The target is a nucleotidyltransferase domain-containing protein from Mammaliicoccus sciuri: MEKYKKMIEQFIFDNDEILAAYYGGSIARNDSDSYSDIDLRLVVNEQTYKDKLLSKFTDSFENILFIEDKTNIFSVFHLDDLFKIDVFAFYKDELTPNIWLSNIDIIKDKDKFLSQIKRQSDKTVTISPARIAYIRNKYLAYLIETYKREKEKSFIMLITPSI

The starting binder is a nanobody of 119 residues: QVQLVESGGGLVQPGGSLRLSCAASGSIFDFLLIGWYRQAPGEQRESVASMTGNGRKYYADSVKGRFTISRDNAKNTVALQMNSLKPEDTAVYYCHALRDTEDGLQHYWGQGTQVTVSS

In silico complex, binder last:
């Protein structure tokens, strides 16, 4: 996990057309494990050809097992250690305040663009009984999956070496 | 949790037109991206046209000028108008949506609708 975060962060800072960037998902929640996906979002200037930038990003990885999806806007690819990278590119006007931006891990933030949208997103969060139930159920499902993985790792270590 | 239902596929002669429609079970404004993929037999699935929540449109080079993506906010649908159809456009067409969630980016797919362009 950490080696890929270092590589991603180096790429982001080496490319000035990337105005801002953040992680979502389990990295943003600070609950990632060795099997967690990397959910990366890039904010780019309007002169950027997103498909060329995404190809340059993908090509910076030497250990791609396969590419699941490659589009003009996002890419999904899998590394030979089974990490999945899901990267999406925004122009600034494509990113508006929303509830998902209240919990993000900011990597780069030129002119505080993401910080301002995050503040606006924090003010628009609506909590309902249905929303609470959804969050609770997703959390319970996560705990169950974590428990199952712990049990499977222990069994595999008893009968076979770790890869 | 999110359901996408395609309609409007069929058989058409080269040079003909079809209009695909995708009905979504949630507000289409809540998606980062909604649009259309296609898959021909033995081929990898490819993006055809996409629209972001703010209405910006993206097209594959092979369909630019022939295909138009649009949305109907009242019906909560996304449509693909396909003009000047070629045999190479023959594929199963899938509605696709991408949503941000607490679990990261989530992809949703419809069941697909067949488009056949044949003389």
């Amino acid at each position: 996990m950490e080696k890929y975060k270092k590589m991603i962060e180096q790429f982001i800072f080496d490319n000035d057309e990337i105005l801002a960037a953040y992680y979502g998902g389990s990295i943003a929640r600070n609950d990632s494990d060795s099997y967690s996906d990397i959910d990366l979002r890039l904010v780019v200037n309007e002169q950027t050809y997103k498909d060329k930038l995404l190809s340059k990003f993908t090509d910076s990885f030497e250990n791609i097992l396969f590419i699941e999806d490659k589009t003009n806007i996002f890419s999904v690819f899998h590394l030979d250690d089974l990490f999945k990278i899901d990267v999406f590119a925004f122009y600034k006007d494509e990113l508006t305040p929303n509830i998902w931006l209240s919990n993000i891990d900011i990597i780069k933030d030129k002119d505080k663009f993401l910080s301002q949208i995050k503040r606006q997103s924090d003010k628009t969060v609506t909590i309902s009984p249905a929303r609470i139930a959804y969050i609770r159920n997703k959390y319970l499902a996560y705990l169950i999956e974590t428990y199952k993985r712990e049990k499977e790792k222990s069994f595999i270590m008893l009968i076979t070496p770790s890869i | 949790q999110v359901q996408l239902v395609e309609s409007g596929g069929g058989l058409v002669q080269p040079g003909g037109s079809l209009r695909l429609s995708c009905a979504a079970s949630g507000s289409i404004f809540d998606f980062l991206l909604i649009g259309w993929y296609r898959q021909a037999p033995g081929e990898q699935r490819e993006s055809v046209a996409s629209m972001t929540g703010n209405g910006r449109k993206y097209y594959a080079d092979s369909v630019k000028g022939r295909f138009t993506i649009s949305r109907d906010n009242a019906k909560n649908t996304v449509a693909l108008q396909m003009n000047s159809l070629k045999p190479e456009d023959t594929a199963v067409y899938y509605c696709h949506a991408l949503r941000d969630t607490e679990d990261g980016l989530q992809h949703y797919w419809g069941q697909g609708t067949q488009v056949t362009v044949s003389s």

The site on the target has a hydrophobic patch made of I73, F74, F88 and F90. The nanobody's CDR1 and part of its CDR3 rest there, while its framework meets target D69 and T71. CDR2 faces the target's charged K50, D93 and E94, and CDR3 extends to target R29, R41 and W100.

Residues are numbered sequentially along each chain, not by an antibody scheme. All structures and binding changes here are computed predictions, not laboratory measurements.

## Trial 1: D100V

Binder D100, in CDR3, forms a salt bridge with target R41 and meets target W100 through packing and a backbone hydrogen bond. After D100V, is the nanobody predicted to bind more or less avidly?

Result: Less avidly, it seems, so the starting design stays. Valine keeps both contacts with W100 but loses the salt bridge, and binder L105 and H107 lose hydrogen bonds to target D39 and D86. A hydrophobic side chain may fit these partly polar surroundings poorly.

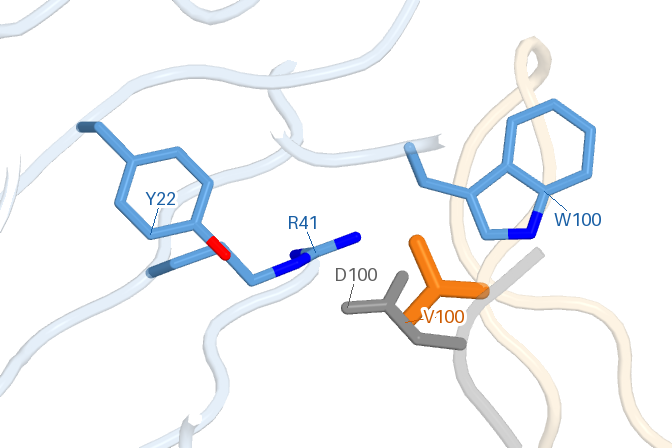
D100V beside target Y22, R41 and W100, with the old side chain gray, the new one orange and target residues blue. Here and below, any dashes link polar atoms that lie close in one sampled model; a bond that most other predictions lack is treated as absent in the text.

## Trial 2: E102D/L105F

In CDR3, E102 touches target W100 and hydrogen-bonds to R29 through its backbone. Binder L105 lies against target R41 and D86, with a backbone bond to D39. What is the predicted effect of E102D/L105F on binding?

Result: Positive, and both substitutions are carried forward. Aspartate preserves the contacts at 102. Phenylalanine gives up the D39 bond but adds target F88, while binder Q44 and T52 gain hydrogen bonds. Aromatic packing is a plausible cause, though neither substitution is tested alone.

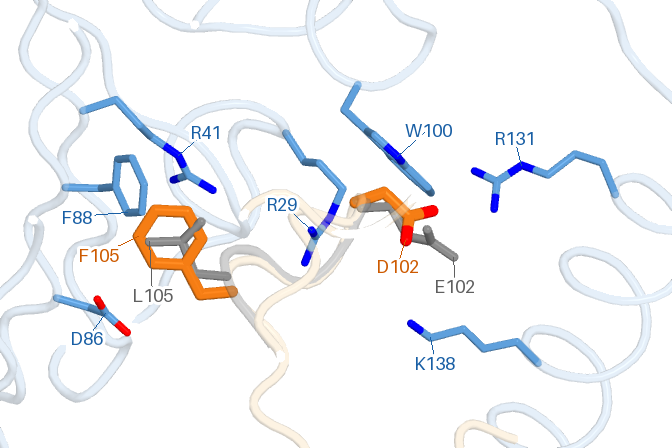
E102D/L105F with target residues including R29, R41, D86, F88 and W100.

## Trial 3: R56L/Y58W/D100M/G104H

In CDR2, R56 pairs with target D93, and Y58 hydrogen-bonds to target K50 and E94. In CDR3, D100 pairs with target R41, and G104 grazes target G25, D39 and R41. What would you expect R56L/Y58W/D100M/G104H to do to binding strength?

Result: Probably weaken it greatly, and the set is dropped. The variant has no reliably predicted placement, so its contacts cannot be read. Removing several polar partners at once may be responsible.

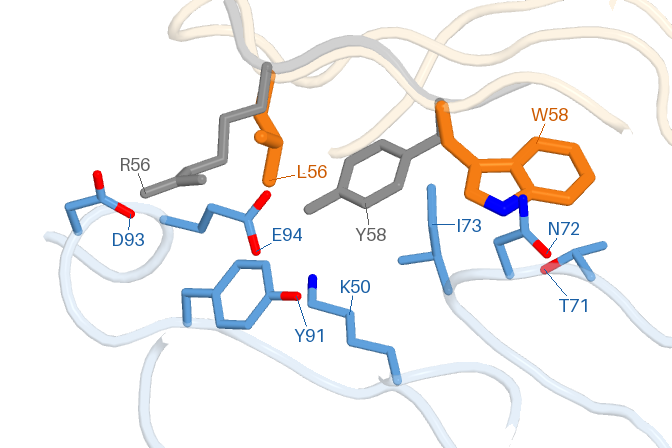
Y58W and R56L laid onto the earlier design's pose, near target K50, I73, Y91, D93 and E94.

## Trial 4: T52M

Binder T52, in CDR2, touches target E94 and hydrogen-bonds to it. After T52M, should we expect tighter or looser binding?

Result: Tighter, by the prediction, and M52 joins the best design so far. Methionine loses the hydrogen bond but still touches E94, and it reaches target I73, F88 and F90. Binder R56 also regains a salt bridge with E94. The long, flexible side chain probably helps by covering hydrophobic surface that threonine cannot reach.

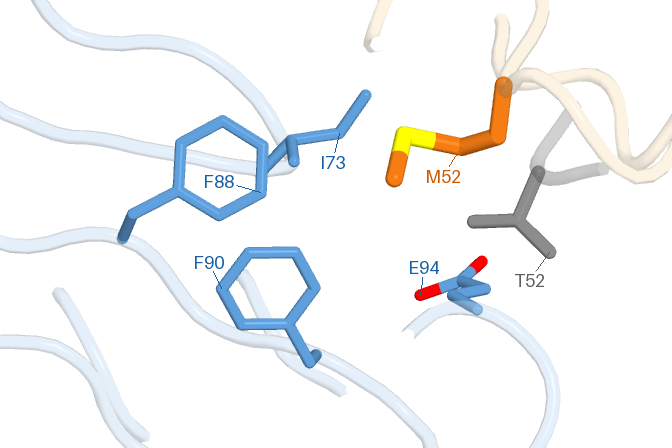
T52M among target I73, F88, F90 and E94.

## Trial 5: D100E

In the best design so far, binder D100 rests on target W100 and bonds to it through the backbone, with no steady salt bridge. What is the computed effect of D100E on binding?

Result: Neutral, so aspartate stays. The longer glutamate keeps those contacts and forms a salt bridge with target R41. That pairing apparently adds little, perhaps because the charges must shed water to meet.

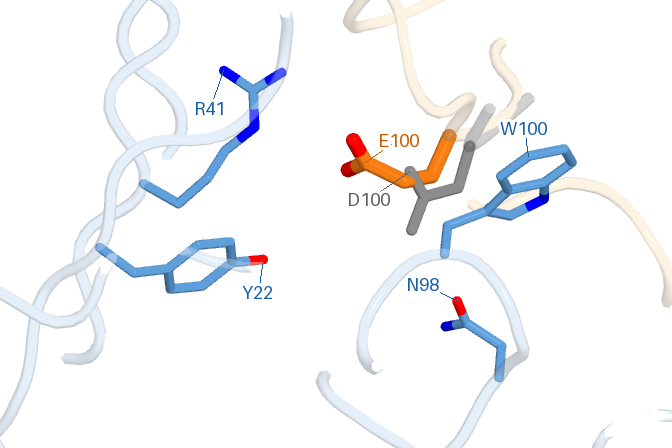
D100E near target Y22, R41, N98 and W100.

## Trial 6: L32S

Binder L32, in CDR1, sits against target F88 and F90. What, if anything, would you expect L32S to do to binding strength?

Result: Probably weaken it, so leucine is retained. Serine makes no lasting contact with the target. Being small and polar, it likely leaves the two aromatic rings less well covered.

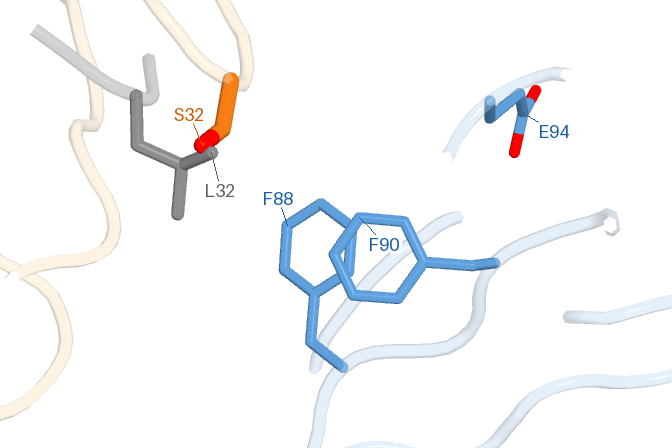
L32S beside target F88, F90 and E94.

## Trial 7: L33V/Y58E/Y59T/R99A

Binder L33 touches target I73 and F74. Binder Y58 hydrogen-bonds to target K50 and E94, Y59 bonds through its backbone to target N72, and binder R99 has no stable partner. After L33V/Y58E/Y59T/R99A, is the modelled binding more or less avid?

Result: Much less avid, it seems, and none of these is kept. E58 pairs with target K50 but brings a negative charge close to E94. V33 trades target F74 for F88, the N72 bond disappears, and framework Y37 lets go of target D69. Charge repulsion may contribute, although its share cannot be separated from the rest.

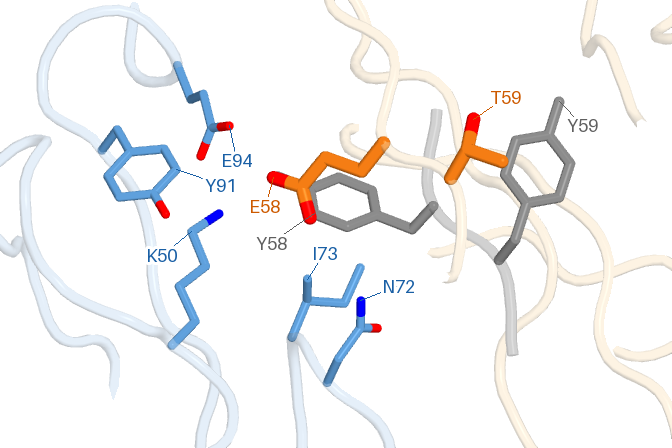
Y58E and Y59T with target K50, N72, I73, Y91 and E94.

## Trial 8: D103Y

Binder D103, in CDR3, forms a salt bridge with target R29. Which word describes the predicted effect of D103Y on binding?

Result: Neutral, and D103 remains. Tyrosine lies against R29 instead of pairing with its charge, and binder L33 loses touch with target I73. Aromatic rings pack well against arginine, so one interaction may be making up for the other.

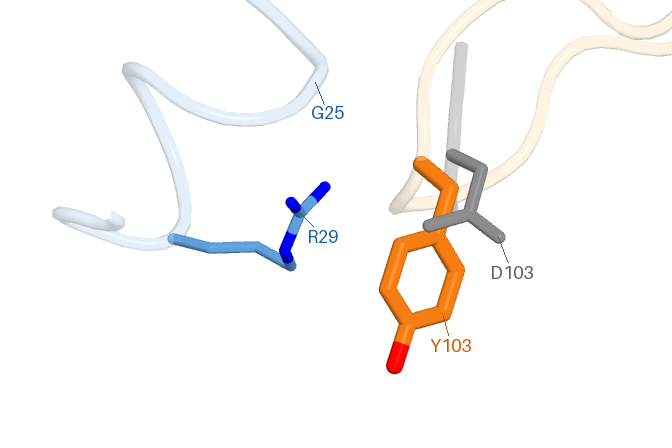
D103Y next to target G25 and R29.

## Trial 9: M52A/T101S

Binder M52 spans target I73, F88, F90 and E94, whereas binder T101 only brushes target W100. How would you expect M52A/T101S to change binding strength, if at all?

Result: Probably weaken it, so the pair is set aside. Alanine reaches only E94, while serine brushes W100 as threonine does. The nanobody shifts, parting its L32 from target F88 and its Y37 from target D69. Lost methionine packing is the likelier cause, given what T52M does alone in trial 4.

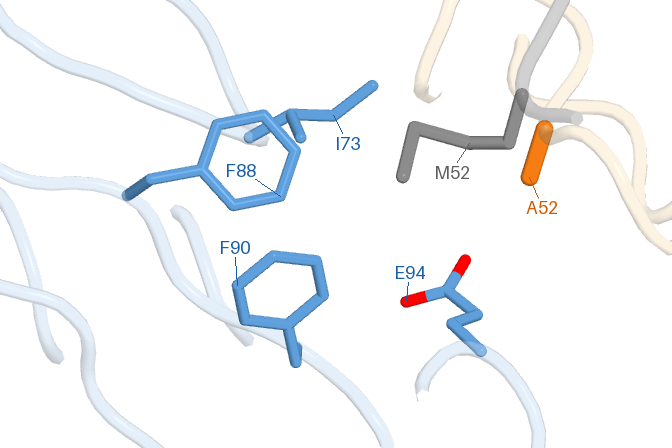
M52A among target I73, F88, F90 and E94.

## Trial 10: Y58F/D102E

Binder Y58 lies against target K50, I73 and Y91 and hydrogen-bonds to K50 and E94. Binder D102 touches target W100 and makes a backbone bond to R29. After Y58F/D102E, is the nanobody expected to bind more or less avidly?

Result: Less avidly, it appears, and neither is adopted. Phenylalanine keeps the ring contacts but, lacking the hydroxyl, loses both hydrogen bonds. E102 keeps its contacts and adds packing against R29. This points to the tyrosine hydroxyl as important, without isolating it.

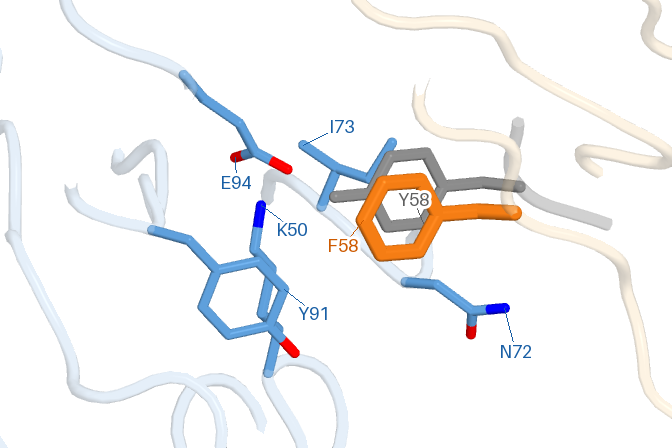
Y58F with target K50, N72, I73, Y91 and E94.

## Trial 11: L98V

Binder L98, in CDR3, leans on target F74. What effect is L98V predicted to have on binding?

Result: Neutral, and leucine stays. The shorter valine has no consistent contact with the target, but binder H96 now touches F74. That neighbor may compensate, or the leucine contact may simply matter little.

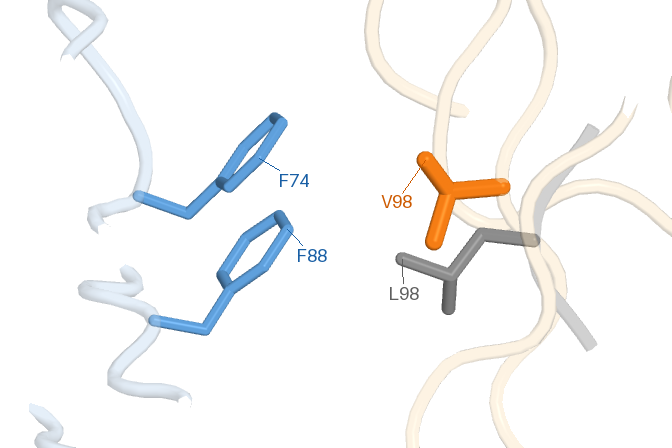
L98V near target F74 and F88.

## Trial 12: S27D/R56Y

Binder S27, in CDR1, scarcely reaches target A130. Binder R56 rests on target Y91 and forms salt bridges with E46, D93 and E94. What would you expect S27D/R56Y to do to binding strength?

Result: Probably weaken it, leaving the best design so far unchanged. D27 finds no steady partner. Y56 lies against target Y91, D93 and E94 and hydrogen-bonds to D93, but the salt bridges are gone. This acidic cluster likely prefers a positive charge, though S27D could also contribute.

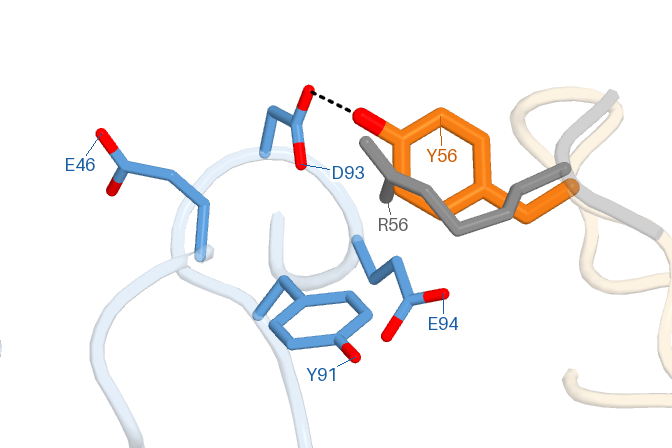
R56Y facing target E46, Y91, D93 and E94.

## Trial 13: L33I/S50G/N54H/T101M

Binder L33 contacts target I73 and F74, and binder N54 touches target E94 and hydrogen-bonds to the D93 backbone. Binder S50 and T101 graze target I73 and W100, respectively. After L33I/S50G/N54H/T101M, is the predicted grip tighter or looser?

Result: Far looser, it seems, and all are discarded. I33 swaps target F74 for F88, G50 makes no stable contact, and H54 loses the hydrogen bond. M101 gains packing against target W100, but binder Y37 leaves target D69 and binder M52 leaves target I73. Several losses probably add up.

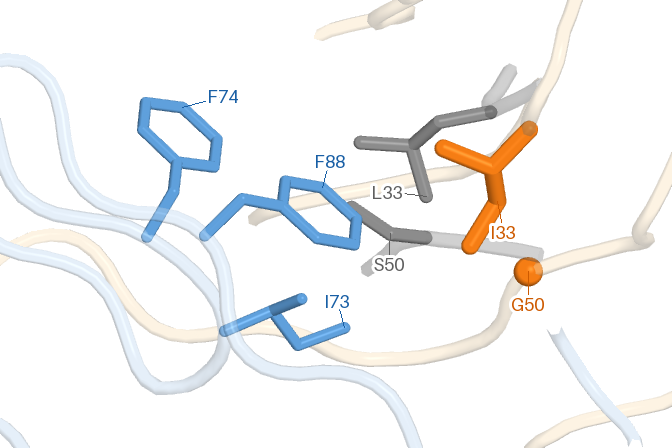
L33I and S50G beside target I73, F74 and F88.

## Trial 14: G53R/D100E/T101G/D102P

Binder G53, in CDR2, has no steady target contact. In CDR3, D100 and D102 rest on target W100, with backbone bonds to W100 and R29, respectively, while binder T101 just skims W100. What is the computed effect of G53R/D100E/T101G/D102P on binding?

Result: Positive, and all four are carried forward. Proline keeps the contacts at 102 and adds target Y139 and Y142. E100 hydrogen-bonds to target N98 in place of W100, while R53 and G101 only graze the target. Proline's ring may suit these aromatics and stiffen the loop, but the gain belongs to the set. Recall that D100E alone is neutral in trial 5.

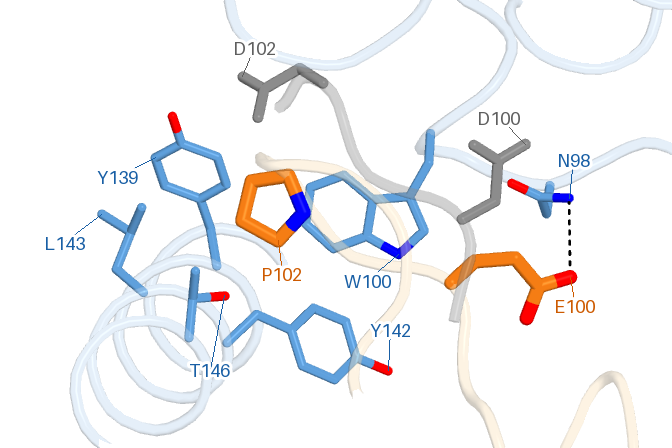
D102P and D100E with target residues including N98, W100, Y139 and Y142.

## Trial 15: L98W/E100W

Binder L98 touches target F74, and binder E100 lies against target W100 and hydrogen-bonds to N98. What change in binding strength, if any, would you expect from L98W/E100W?

Result: Probably a weakening, so neither is kept. The tryptophan at 98 adds target F88, and the one at 100 touches target F90, L95, N98, W100 and L101. However, the N98 hydrogen bond goes, and binder M52, N54 and H107 lose packing contacts. The bulky rings may win new surface at the expense of the existing fit.

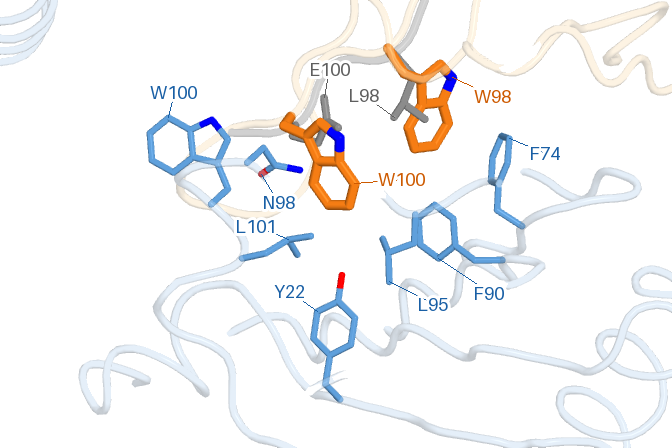
E100W and L98W among target F74, F90, L95, N98, W100 and L101.

## Trial 16: P102L/D103S/F105L/Y108N

In CDR3, P102 sits against target W100, Y139 and Y142, and D103 pairs with target R29. Binder F105 contacts target R41, F88 and F90, and binder Y108 brushes target E145. After P102L/D103S/F105L/Y108N, is binding predicted to be more or less avid?

Result: Less avid, it seems, and the set is dropped. The nanobody shifts: L102 misses both target tyrosines, S103 cannot form the salt bridge, L105 loses target F90, and N108 has no stable partner. Reduced aromatic packing is a reasonable explanation, since trial 8 suggests that the salt bridge is replaceable.

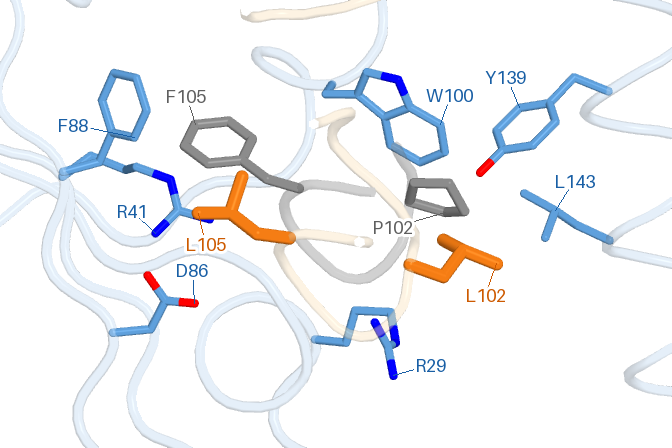
P102L and F105L with target residues including R29, R41, F88, W100 and Y139.

## Trial 17: Y58H/R99Y/G101Y/H107Y

Binder Y58 hydrogen-bonds to target K50 and E94. In CDR3, R99 now touches target Y142, G101 grazes target W100, and H107 rests on target F74. What verdict gives the predicted effect of Y58H/R99Y/G101Y/H107Y on binding?

Result: Negative, strongly so, and none is adopted. H58 keeps most of the packing but neither hydrogen bond, Y99 loses target Y142, and Y101 still hardly touches the target. Y107 gains a hydrogen bond to target D86, but the nanobody shifts and loses framework contacts. The missing bonds at 58 echo trial 10 and may explain part of the decline.

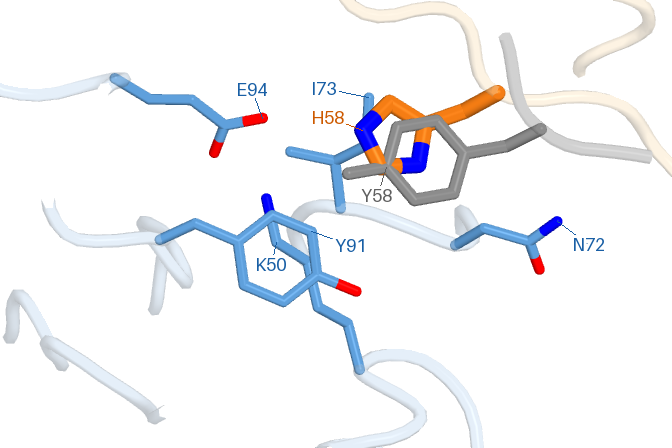
Y58H with target K50, N72, I73, Y91 and E94.

## Trial 18: L32P

Binder L32 still lies against target F88 and F90. What would you expect L32P to do to binding strength, if anything?

Result: Probably weaken it, so leucine stays. Proline makes no lasting target contact. Binder L33 and L98 pick up target F88, while binder Y58 loses target N72. As with serine, the likely problem is the loss of leucine's hydrophobic reach, and proline may also distort CDR1.

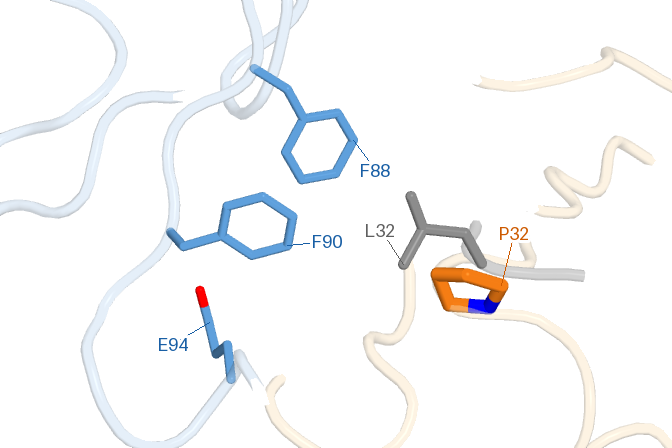
L32P beside target F88, F90 and E94.

## What the target wants

The best design overall comes from trial 14 and differs from the start by T52M/G53R/D100E/T101G/E102P/L105F. It is predicted to bind far better than the starting nanobody, and its interface is modelled with confidence.

Its sequence is: QVQLVESGGGLVQPGGSLRLSCAASGSIFDFLLIGWYRQAPGEQRESVASMMRNGRKYYADSVKGRFTISRDNAKNTVALQMNSLKPEDTAVYYCHALREGPDGFQHYWGQGTQVTVSS

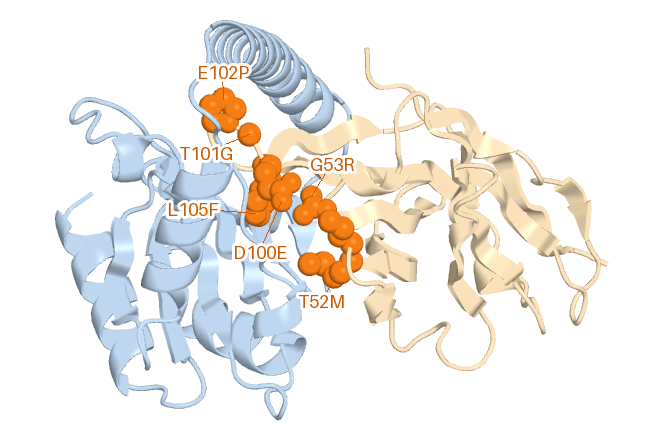
The whole final complex, with the target pale blue, the binder pale orange and side chains that differ from the start as orange spheres.

The predictions favor covering the target's I73, F74, F88 and F90 with hydrophobic side chains long enough to reach them. The clearest evidence is for binder L32 and M52, each tested by single substitution. Binder L33 and F105 share that patch, though their support comes from combined changes.

Beside the patch, they favor specific polar partners: a positive R56 for the target's acidic D93 and E94, and Y58, whose hydroxyl bonds to target K50 and E94. Every variant that replaces either binder residue fares worse, always alongside other substitutions. Binder N54 and framework Y37 and Q44 supply further hydrogen bonds.

In CDR3, the favored combination has an acidic residue at 100, glycine at 101 and proline at 102, the last lying against target W100, Y139 and Y142. Binder positions 98 and 103 look more forgiving, tolerating valine and tyrosine, respectively.

The predictions argue against short side chains at binder positions 32 and 52, a negative charge or missing hydroxyl at 58, loss of the charge at 56, and hydrophobic replacements at 100. They favor added bulk only where it reaches the target without disturbing the contacts already there.